# A minibinder against Floccifex cytidine deaminase

The surface covered by this binder was a stretch of loops and short helical segments on cytidine deaminase from Floccifex. It offered exposed aromatic rings, several prolines and backbone groups available for hydrogen bonding. The binder, an 88-residue miniprotein, met it mainly with its first and fourth helices.

Target sequence: MFEKLMALLENSYSPYSHFRVSSIVVMKDGKEFSGVNIENASYGATICAERVAIFSAIASGYKPYDFEKIYVLCDSQQIQPSCFVCRQVMSEMFEKDKEVVWFSNTGESVTYRICDLCPYPFGSQCLE

Starting binder sequence: SPSPREVLRRLLEDLRWDIPRLARHYKGAPEKAETIREMLRLADEMARALEGGDARAIRRAFERFAAIAPELPEIVYQVRMGIERYEQ

The two are predicted to dock like this:
């Protein structure tokens, strides 16, 4: 997994921050989908690697709760957590007990449950 | 399970990741630098107010932070919810 994530970094579009991120989601049937960060000059239009990978799976016909695990690598010696937009997206798409793994570029990693990343998820009940 | 104070403390700590991401993105845009410094100052103000148990000071600093951080909507939402739980 680490080597796949490192190789994906070459596809990052990060001309503003120069900070590369890659992600791979693994589906319950074993299919994998990849993502890299795609920056925009307007920060709010940037798409994180995690969301590219997740949305690619949905666009291929998968549904929420078809996800088994997500891996994220930041091109940094320090492990960095996913941003809160990505945590909100993961909280909607993944079952609570599924896990995210965050890698550094040296191969160090930490693992968290999705339910521990977003303490106040904005769920569908908030739109009633 | 963690107390509302501990959840809010962790959320305020996580601002230390989201604000620097914004700073890296805008490092070539000096007109953003003052606003980003103010975001950092307000995040520190909220953290100090939480240590002192001063919910009104947390709320005041948060409203100022939210007004200048439209590019960080999800962490702003989380901190708002954390403050509401803490104020109970």
């Amino acid at each position: 997994m680490f080597e796949k994530l490192m190789a994906l970094l070459e596809n990052s579009y990060s001309p503003y921050s120069h900070f590369r991120v890659s992600s791979i989601v693994v589906m319950k049937d074993g299919k994998e989908f990849s993502g890299v960060n795609i920056e925009n000059a307007s920060y709010g239009a940037t798409i994180c690697a995690e969301r590219v990978a997740i949305f690619s799976a949905i666009a291929s016909g998968y549904k929420p709760y078809d996800f088994e695990k997500i891996y994220v690598l930041c091109d940094s010696q320090q492990i960095q957590p996913s941003c809160f937009v990505c945590r909100q997206v993961m909280s909607e798409m993944f079952e609570k007990d599924k896990e995210v793994v965050w890698f550094s570029n040296t191969g160090e990693s930490v693992t968290y449950r999705i339910c521990d990343l977003c303490p106040y998820p904005f769920g569908s009940q908030c739109l009633e | 399970s963690p107390s509302p104070r501990e959840v809010l403390r962790r959320l305020l700590e996580d601002l230390r990741w989201d604000i620097p991401r914004l700073a890296r993105h805008y490092k070539g845009a000096p007109e953003k630098a003052e606003t980003i410094r103010e975001m950092l100052r307000l995040a520190d103000e909220m953290a100090r107010a939480l240590e002192g148990g001063d919910a009104r000071a947390i709320r005041r600093a948060f409203e100022r932070f939210a007004a200048i951080a439209p590019e960080l909507p999800e962490i702003v939402y989380q901190v708002r919810m954390g403050i509401e739980r803490y104020e109970q």

All structures and changes in binding described here were computed, and none was measured.

In the starting model, the target's Phe84 lay between the two binder helices, with Val85, Arg87 and Gln88 nearby. On one side was a target loop carrying Pro119, Tyr120 and Phe122, and on the other was the target's Tyr43. Each variant was made from the best design so far, called the template, and compared with it.

## The Phe84 helix and the Tyr43 patch

The first variant changed the binder's glutamate 74 to methionine. The glutamate, on the fourth helix, had packed against the target's Phe84, Val85 and Gln88. With methionine swapped in, the design ended up a stronger binder in the prediction. Met74 touched the same residues, so the gain probably came from better-matched chemistry: a flexible, nonpolar chain can cover phenylalanine and valine without the cost of partly burying a charge. This variant became the template.

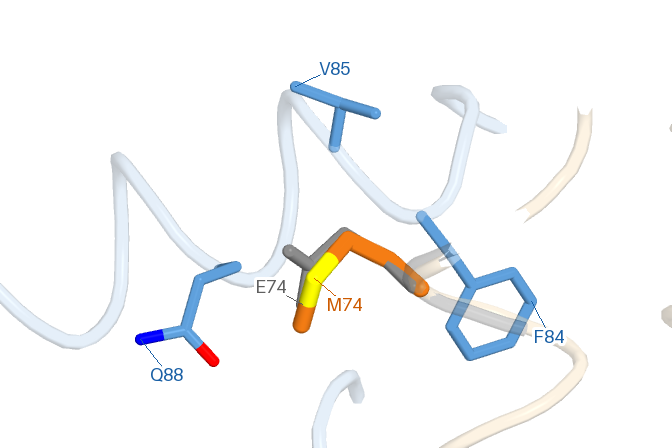
Glutamate 74 to methionine beside the target's Phe84, Val85 and Gln88, with the old side chain in gray, the new one in orange and target residues in blue. The close-ups each come from a single predicted structure, whose polar contacts are dashed; some don't hold up in repeat predictions, and the text doesn't count them.

Next, tyrosine 26 on the binder's first helix was changed to phenylalanine. The tyrosine had packed on the target's Tyr43 and hydrogen-bonded to its backbone. The computed result was a setback. Phe26 kept the packing but lacked the hydroxyl needed for the hydrogen bond, which was the likely cost. A new hydrogen bond from the binder's Lys27 to the target's His18 apparently did not compensate, and Tyr26 stayed.

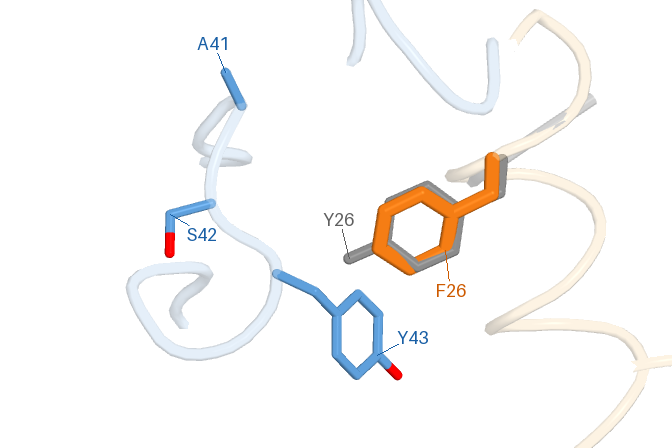
Tyrosine 26 to phenylalanine, shown with the target's Ala41, Ser42 and Tyr43.

Aspartate 18, also on the first helix, was changed to tyrosine. It had only grazed the target's Cys83 and Phe84. The sequence containing this mutation was predicted to bind much more loosely. No reliable bound arrangement emerged, so there were no new contacts to inspect. A large, rigid ring may simply not have fitted so close to the target's backbone, and the mutation was dropped.

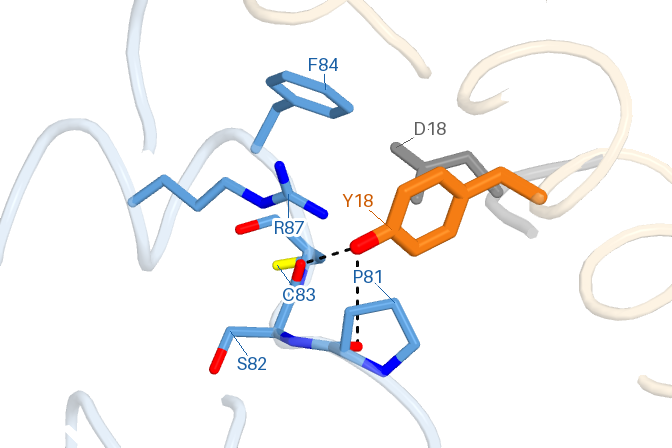
Aspartate 18 to tyrosine, shown with the target's Pro81, Ser82, Cys83, Phe84 and Arg87.

The following variant combined arginine 21 to leucine with methionine 74 to leucine. The binder's Arg21 had hydrogen-bonded to the backbone of the target's Pro81 and packed on Cys83, while Met74 had covered Phe84, Val85 and Gln88. Together, the mutations appeared to hurt predicted binding badly, and the binder could not be placed with confidence. A leucine side chain cannot supply arginine's hydrogen bond, and it is shorter and more branched than methionine. Either change could have mattered, and neither was kept.

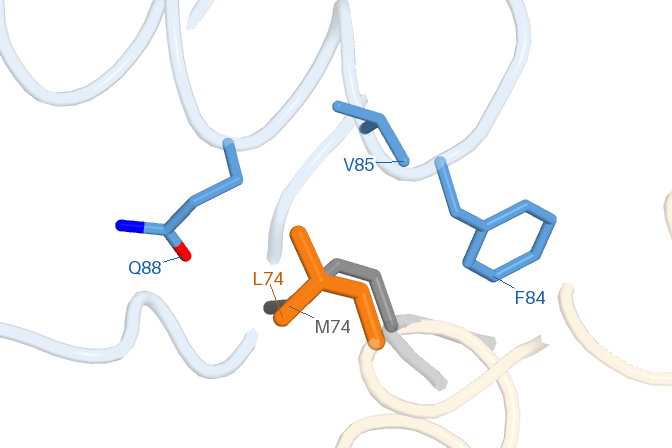
Methionine 74 to leucine, shown with the target's Phe84, Val85 and Gln88.

On the fourth helix, isoleucine 75, which rested against the target's Phe84, was changed to methionine. Modelled binding deteriorated relative to the template. Met75 still reached Phe84, and the binder's Asp18 even settled against Cys83 and Phe84, so the contacts did not explain the loss. Isoleucine's compact, branched shape may have supported the ring better than a flexible chain did. Ile75 was retained.

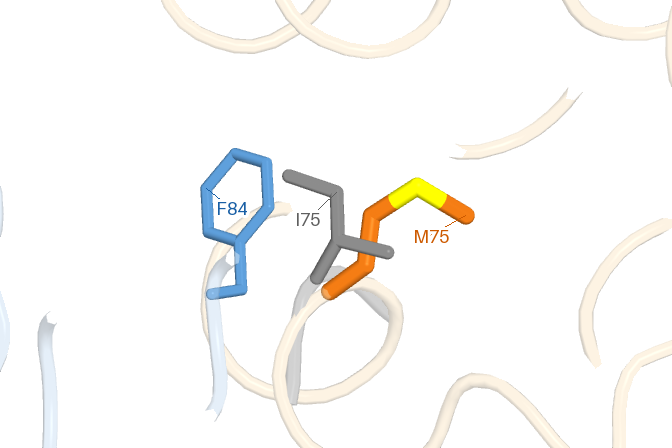
Isoleucine 75 to methionine beside the target's Phe84.

## Along the binder's first helix

Two neighbors were then changed together, arginine 21 to tryptophan and leucine 22 to arginine. Arg21 had bonded to the backbone of the target's Pro81 and lain against Cys83, and Leu22 had packed on the target's Tyr43. With both swapped in, the design came out a far weaker binder in the calculation, with no dependable placement on the target. The pair put a bulky ring where a slender hydrogen-bond donor had been and a charge where a nonpolar contact had been. Both variants that removed Arg21 therefore fared badly, although neither isolated it. The template was unchanged.

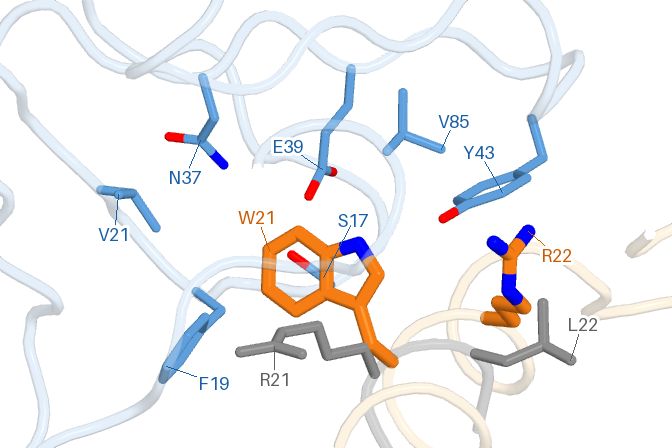
Arginine 21 to tryptophan and leucine 22 to arginine, shown with target residues including Ser17, Phe19, Glu39, Tyr43 and Val85.

Another pair changed valine 7 to isoleucine and aspartate 18 to glutamate. Val7 had packed on the target's Pro119 and Tyr120, and Asp18 had made only glancing contact with Cys83 and Phe84. The predicted result was an improvement. Ile7 kept the same partners and Glu18 now packed on Cys83 and Phe84, although the binder's Arg24 lost a contact with the target's Ser17. Each mutation added a single carbon, plausibly closing a small gap, and glutamate offered reach without the bulk of the earlier tyrosine. The credit could not be divided, and both mutations entered the template.

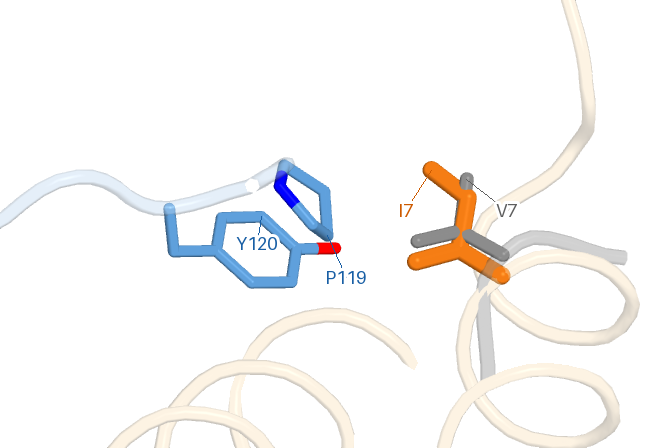
Valine 7 to isoleucine beside the target's Pro119 and Tyr120.

The binder's arginine 16, which had no consistent contact with the target, was then changed to glycine. The sequence carrying this mutation was predicted to bind more tightly. Gly16 had no steady contact either, so the contacts left the gain unexplained. Glycine usually destabilizes a helix, and any benefit may have been indirect, through the loss of a positive charge or a small adjustment of the helix. The mutation was carried forward.

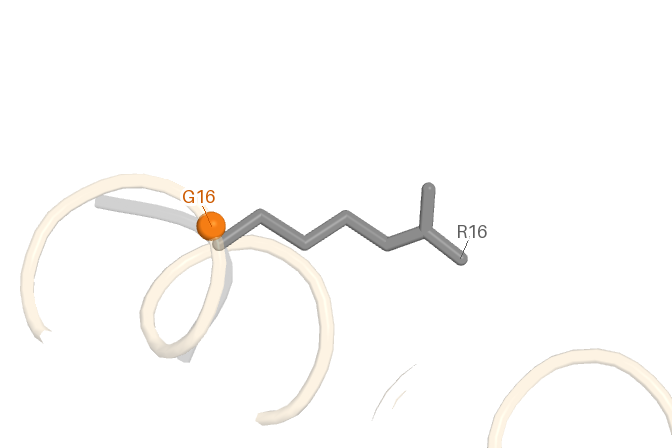
Arginine 16 to glycine, with no target residue close enough to be drawn.

## The fourth helix, from Phe84 to the Tyr120 loop

The next variant changed isoleucine 75, the binder residue resting on the target's Phe84, to valine. This appeared to hurt computed binding severely. Val75 still touched Phe84, but the binder's Glu18 lost a hydrogen bond it had been making to the Phe84 backbone, and its Glu71 came away from the target's Tyr43. Removing one carbon thus seemed to disturb contacts elsewhere, suggesting that isoleucine's shape helped set how the binder sat. Valine was not adopted.

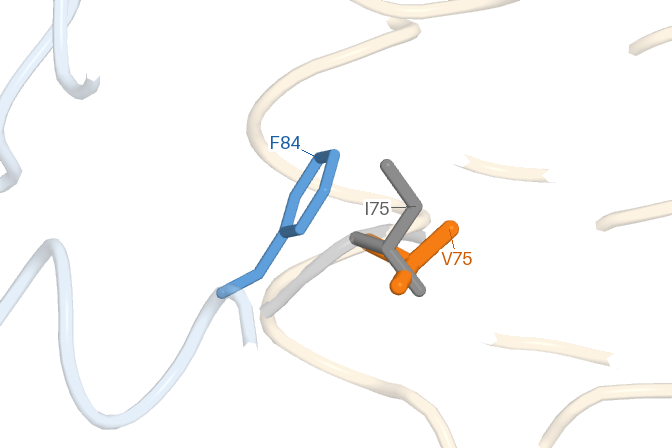
Isoleucine 75 to valine beside the target's Phe84.

Near the end of the same helix, arginine 85 was changed to glutamine. It had packed on the target's Tyr120. Predicted binding held steady against the template. Gln85 lay against the same residue, which suggested that the contact did not depend on a positive charge or on arginine's full length. With nothing gained, Arg85 stayed.

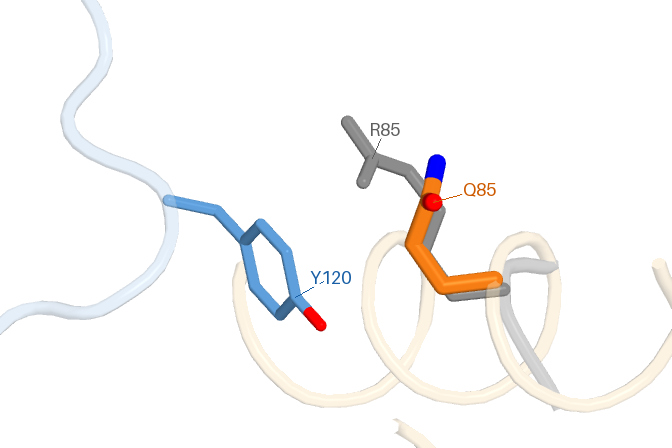
Arginine 85 to glutamine beside the target's Tyr120.

One turn earlier, methionine 81, another binder residue packed on the target's Tyr120, was changed to leucine. With leucine swapped in, the design was expected to bind much like the template. Leu81 preserved the contact, so this part of the tyrosine seemed to accept either a straight or a branched nonpolar partner. The template kept Met81.

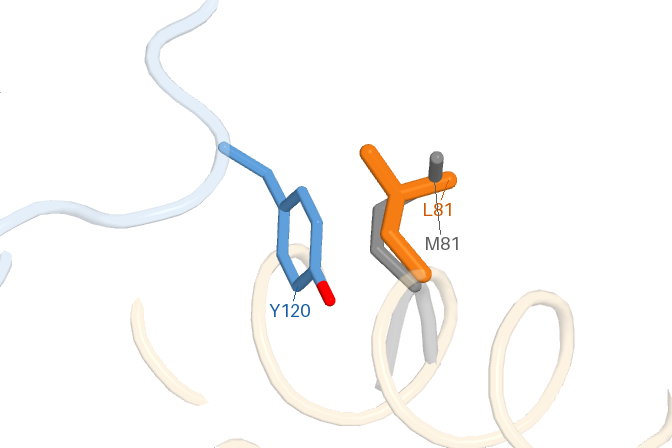
Methionine 81 to leucine beside the target's Tyr120.

Isoleucine 75, with its contact to the target's Phe84, was also changed to leucine. In the prediction, this amounted to a setback. Leu75 still packed on Phe84 and differed from isoleucine only in where its chain branched. Since methionine, valine and leucine all kept the contact and all fared worse, the position probably needed isoleucine's particular combination of length and branching. Ile75 again remained.

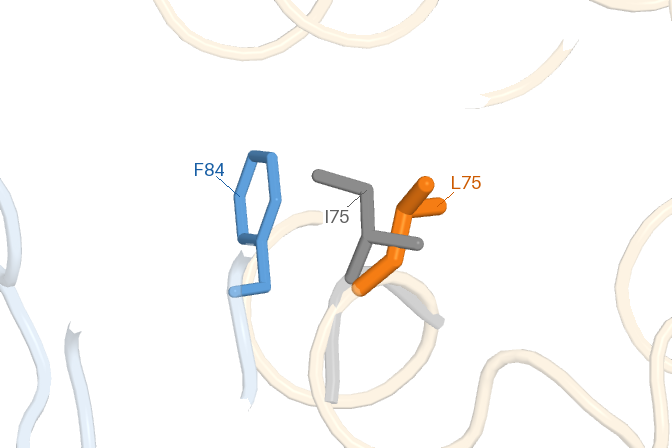
Isoleucine 75 to leucine beside the target's Phe84.

The binder's tyrosine 77, which packed on the target's Phe122, was changed to isoleucine. The resulting sequence bound more loosely in the model. Ile77 made no lasting contact with the target, presumably because it lacked the reach and flat face that had let tyrosine meet the phenylalanine ring. Tyr77 was kept.

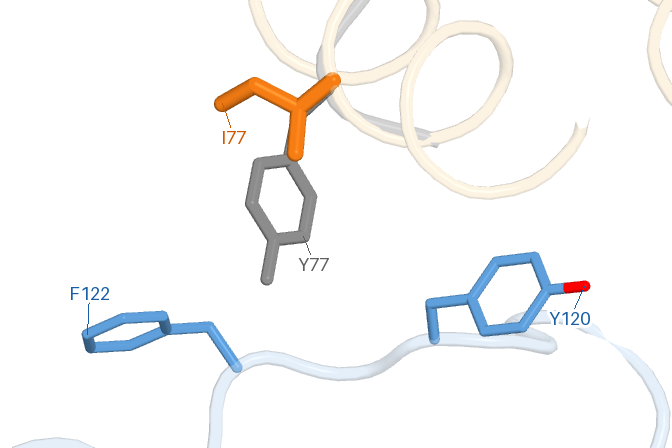
Tyrosine 77 to isoleucine, shown with the target's Tyr120 and Phe122.

## The fourth helix and the loop leading into it

One variant combined glutamate 71 to tyrosine with methionine 74 to leucine. Glu71, in the binder loop before the fourth helix, had packed on the target's Tyr43, and Met74 on Phe84, Val85 and Gln88. The pair appeared very harmful to predicted binding. Tyr71 hardly reached Tyr43, so the added ring brought no aromatic packing there, while Leu74 kept methionine's partners. The weakened Tyr43 contact was one plausible cause. However, Leu74 had now appeared in two poor variants, never alone, and could have contributed. Both mutations were discarded.

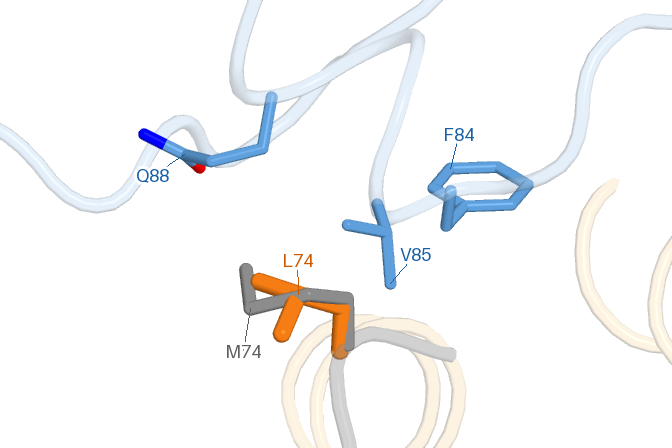
Methionine 74 to leucine among the target's Phe84, Val85 and Gln88.

Glutamate 71 to proline was then paired with glycine 82 to lysine. Glu71 had lain against the target's Tyr43, and Gly82, on the fourth helix, had only brushed Tyr120. Computed binding deteriorated sharply from that of the template. Pro71 made little contact with Tyr43. Lys82 did pack on Tyr120, but the binder's Gln78 lost its packing on that residue and Ile7 lost Pro119. Meanwhile, the binder's Arg21 and Arg24 picked up contacts with the target's Cys83 and Phe19, respectively. The pattern suggested a shifted binder, whether from proline stiffening the loop or lysine crowding Tyr120. Neither mutation was kept.

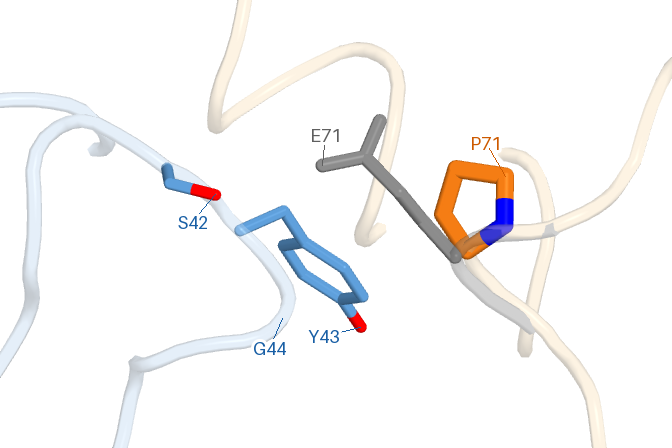
Glutamate 71 to proline, shown with the target's Ser42, Tyr43 and Gly44.

Methionine 74 to serine was combined with tyrosine 77 to lysine. Met74 had covered the target's Phe84, Val85 and Gln88, and Tyr77 had met Phe122. With these swapped in, the design ended up a much weaker predicted binder. Ser74 hydrogen-bonded to the Phe84 backbone and still touched Phe84 and Val85, but no longer reached Gln88. Lys77, like isoleucine before it, found no stable partner. The new hydrogen bond apparently could not offset the nonpolar packing given up, though the share of each mutation was unknown. The template stood.

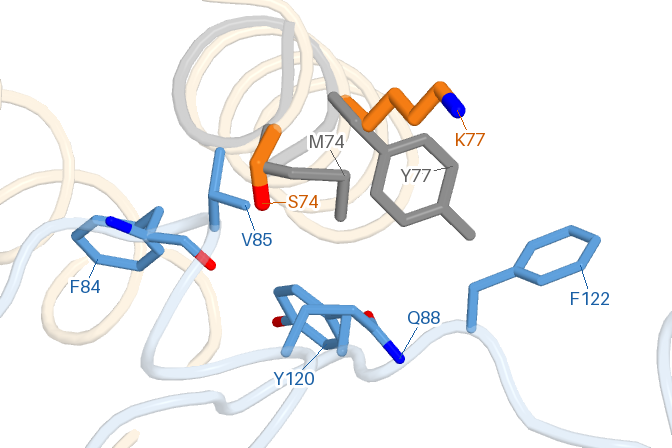
Methionine 74 to serine and tyrosine 77 to lysine, shown with the target's Phe84, Val85, Gln88, Tyr120 and Phe122.

## The resulting design

The best design carried valine 7 to isoleucine, arginine 16 to glycine, aspartate 18 to glutamate and glutamate 74 to methionine. It was predicted to bind far better than the starting design, and its interface was modelled with confidence.

Final binder sequence: SPSPREILRRLLEDLGWEIPRLARHYKGAPEKAETIREMLRLADEMARALEGGDARAIRRAFERFAAIAPELPMIVYQVRMGIERYEQ

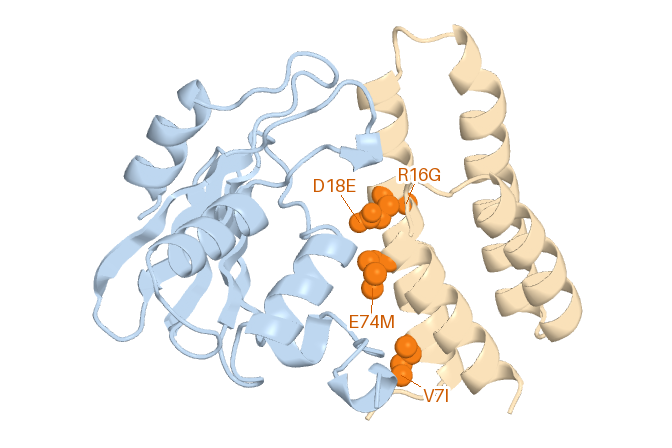
The whole final complex, with the target in pale blue, the binder in pale orange and the side chains that differ from the start as orange spheres.

## What this target asked of a binder

The predictions favored close nonpolar packing around the target's Phe84. On the binder, that meant methionine at position 74 and specifically isoleucine at 75, joined by Leu11 and Gln78. Polar residues completed the site, with Asp14 forming a salt bridge to the target's Arg87 and Glu18 bonding to the Phe84 backbone. Next door, the binder's Trp17 covered the target's Gln78, Gln80 and Pro81, and Arg21 bonded to the Pro81 backbone.

At the target's Tyr43, the models favored the binder's Tyr26 with its hydroxyl intact. Leu22, His25 and Glu71 also packed there, and His25 bonded to the backbone of the target's Asn40 and Ala41. Across the interface, the models favored tyrosine at binder position 77 to reach Phe122, while Ile7 lay on Pro119 and Tyr120 and the binder's Gln78 bonded to the Tyr120 backbone. Positions 81 and 85 each tolerated a conservative replacement. Leu11, Asp14, Trp17, His25 and Gln78 were never varied, so their roles rested on modelled contacts alone, and the benefit of Gly16 remained unexplained.

The predictions argued against a bulky ring at binder position 18, reshaping Ile75, and removing the hydroxyl at 26 or the ring at 77. They also urged caution in replacing Arg21 or Glu71 or shortening Met74, though those changes were seen only in pairs. Overall, they favored modest extensions and better-matched chemistry at existing contacts, with the hydrogen bonds to the target's backbone preserved.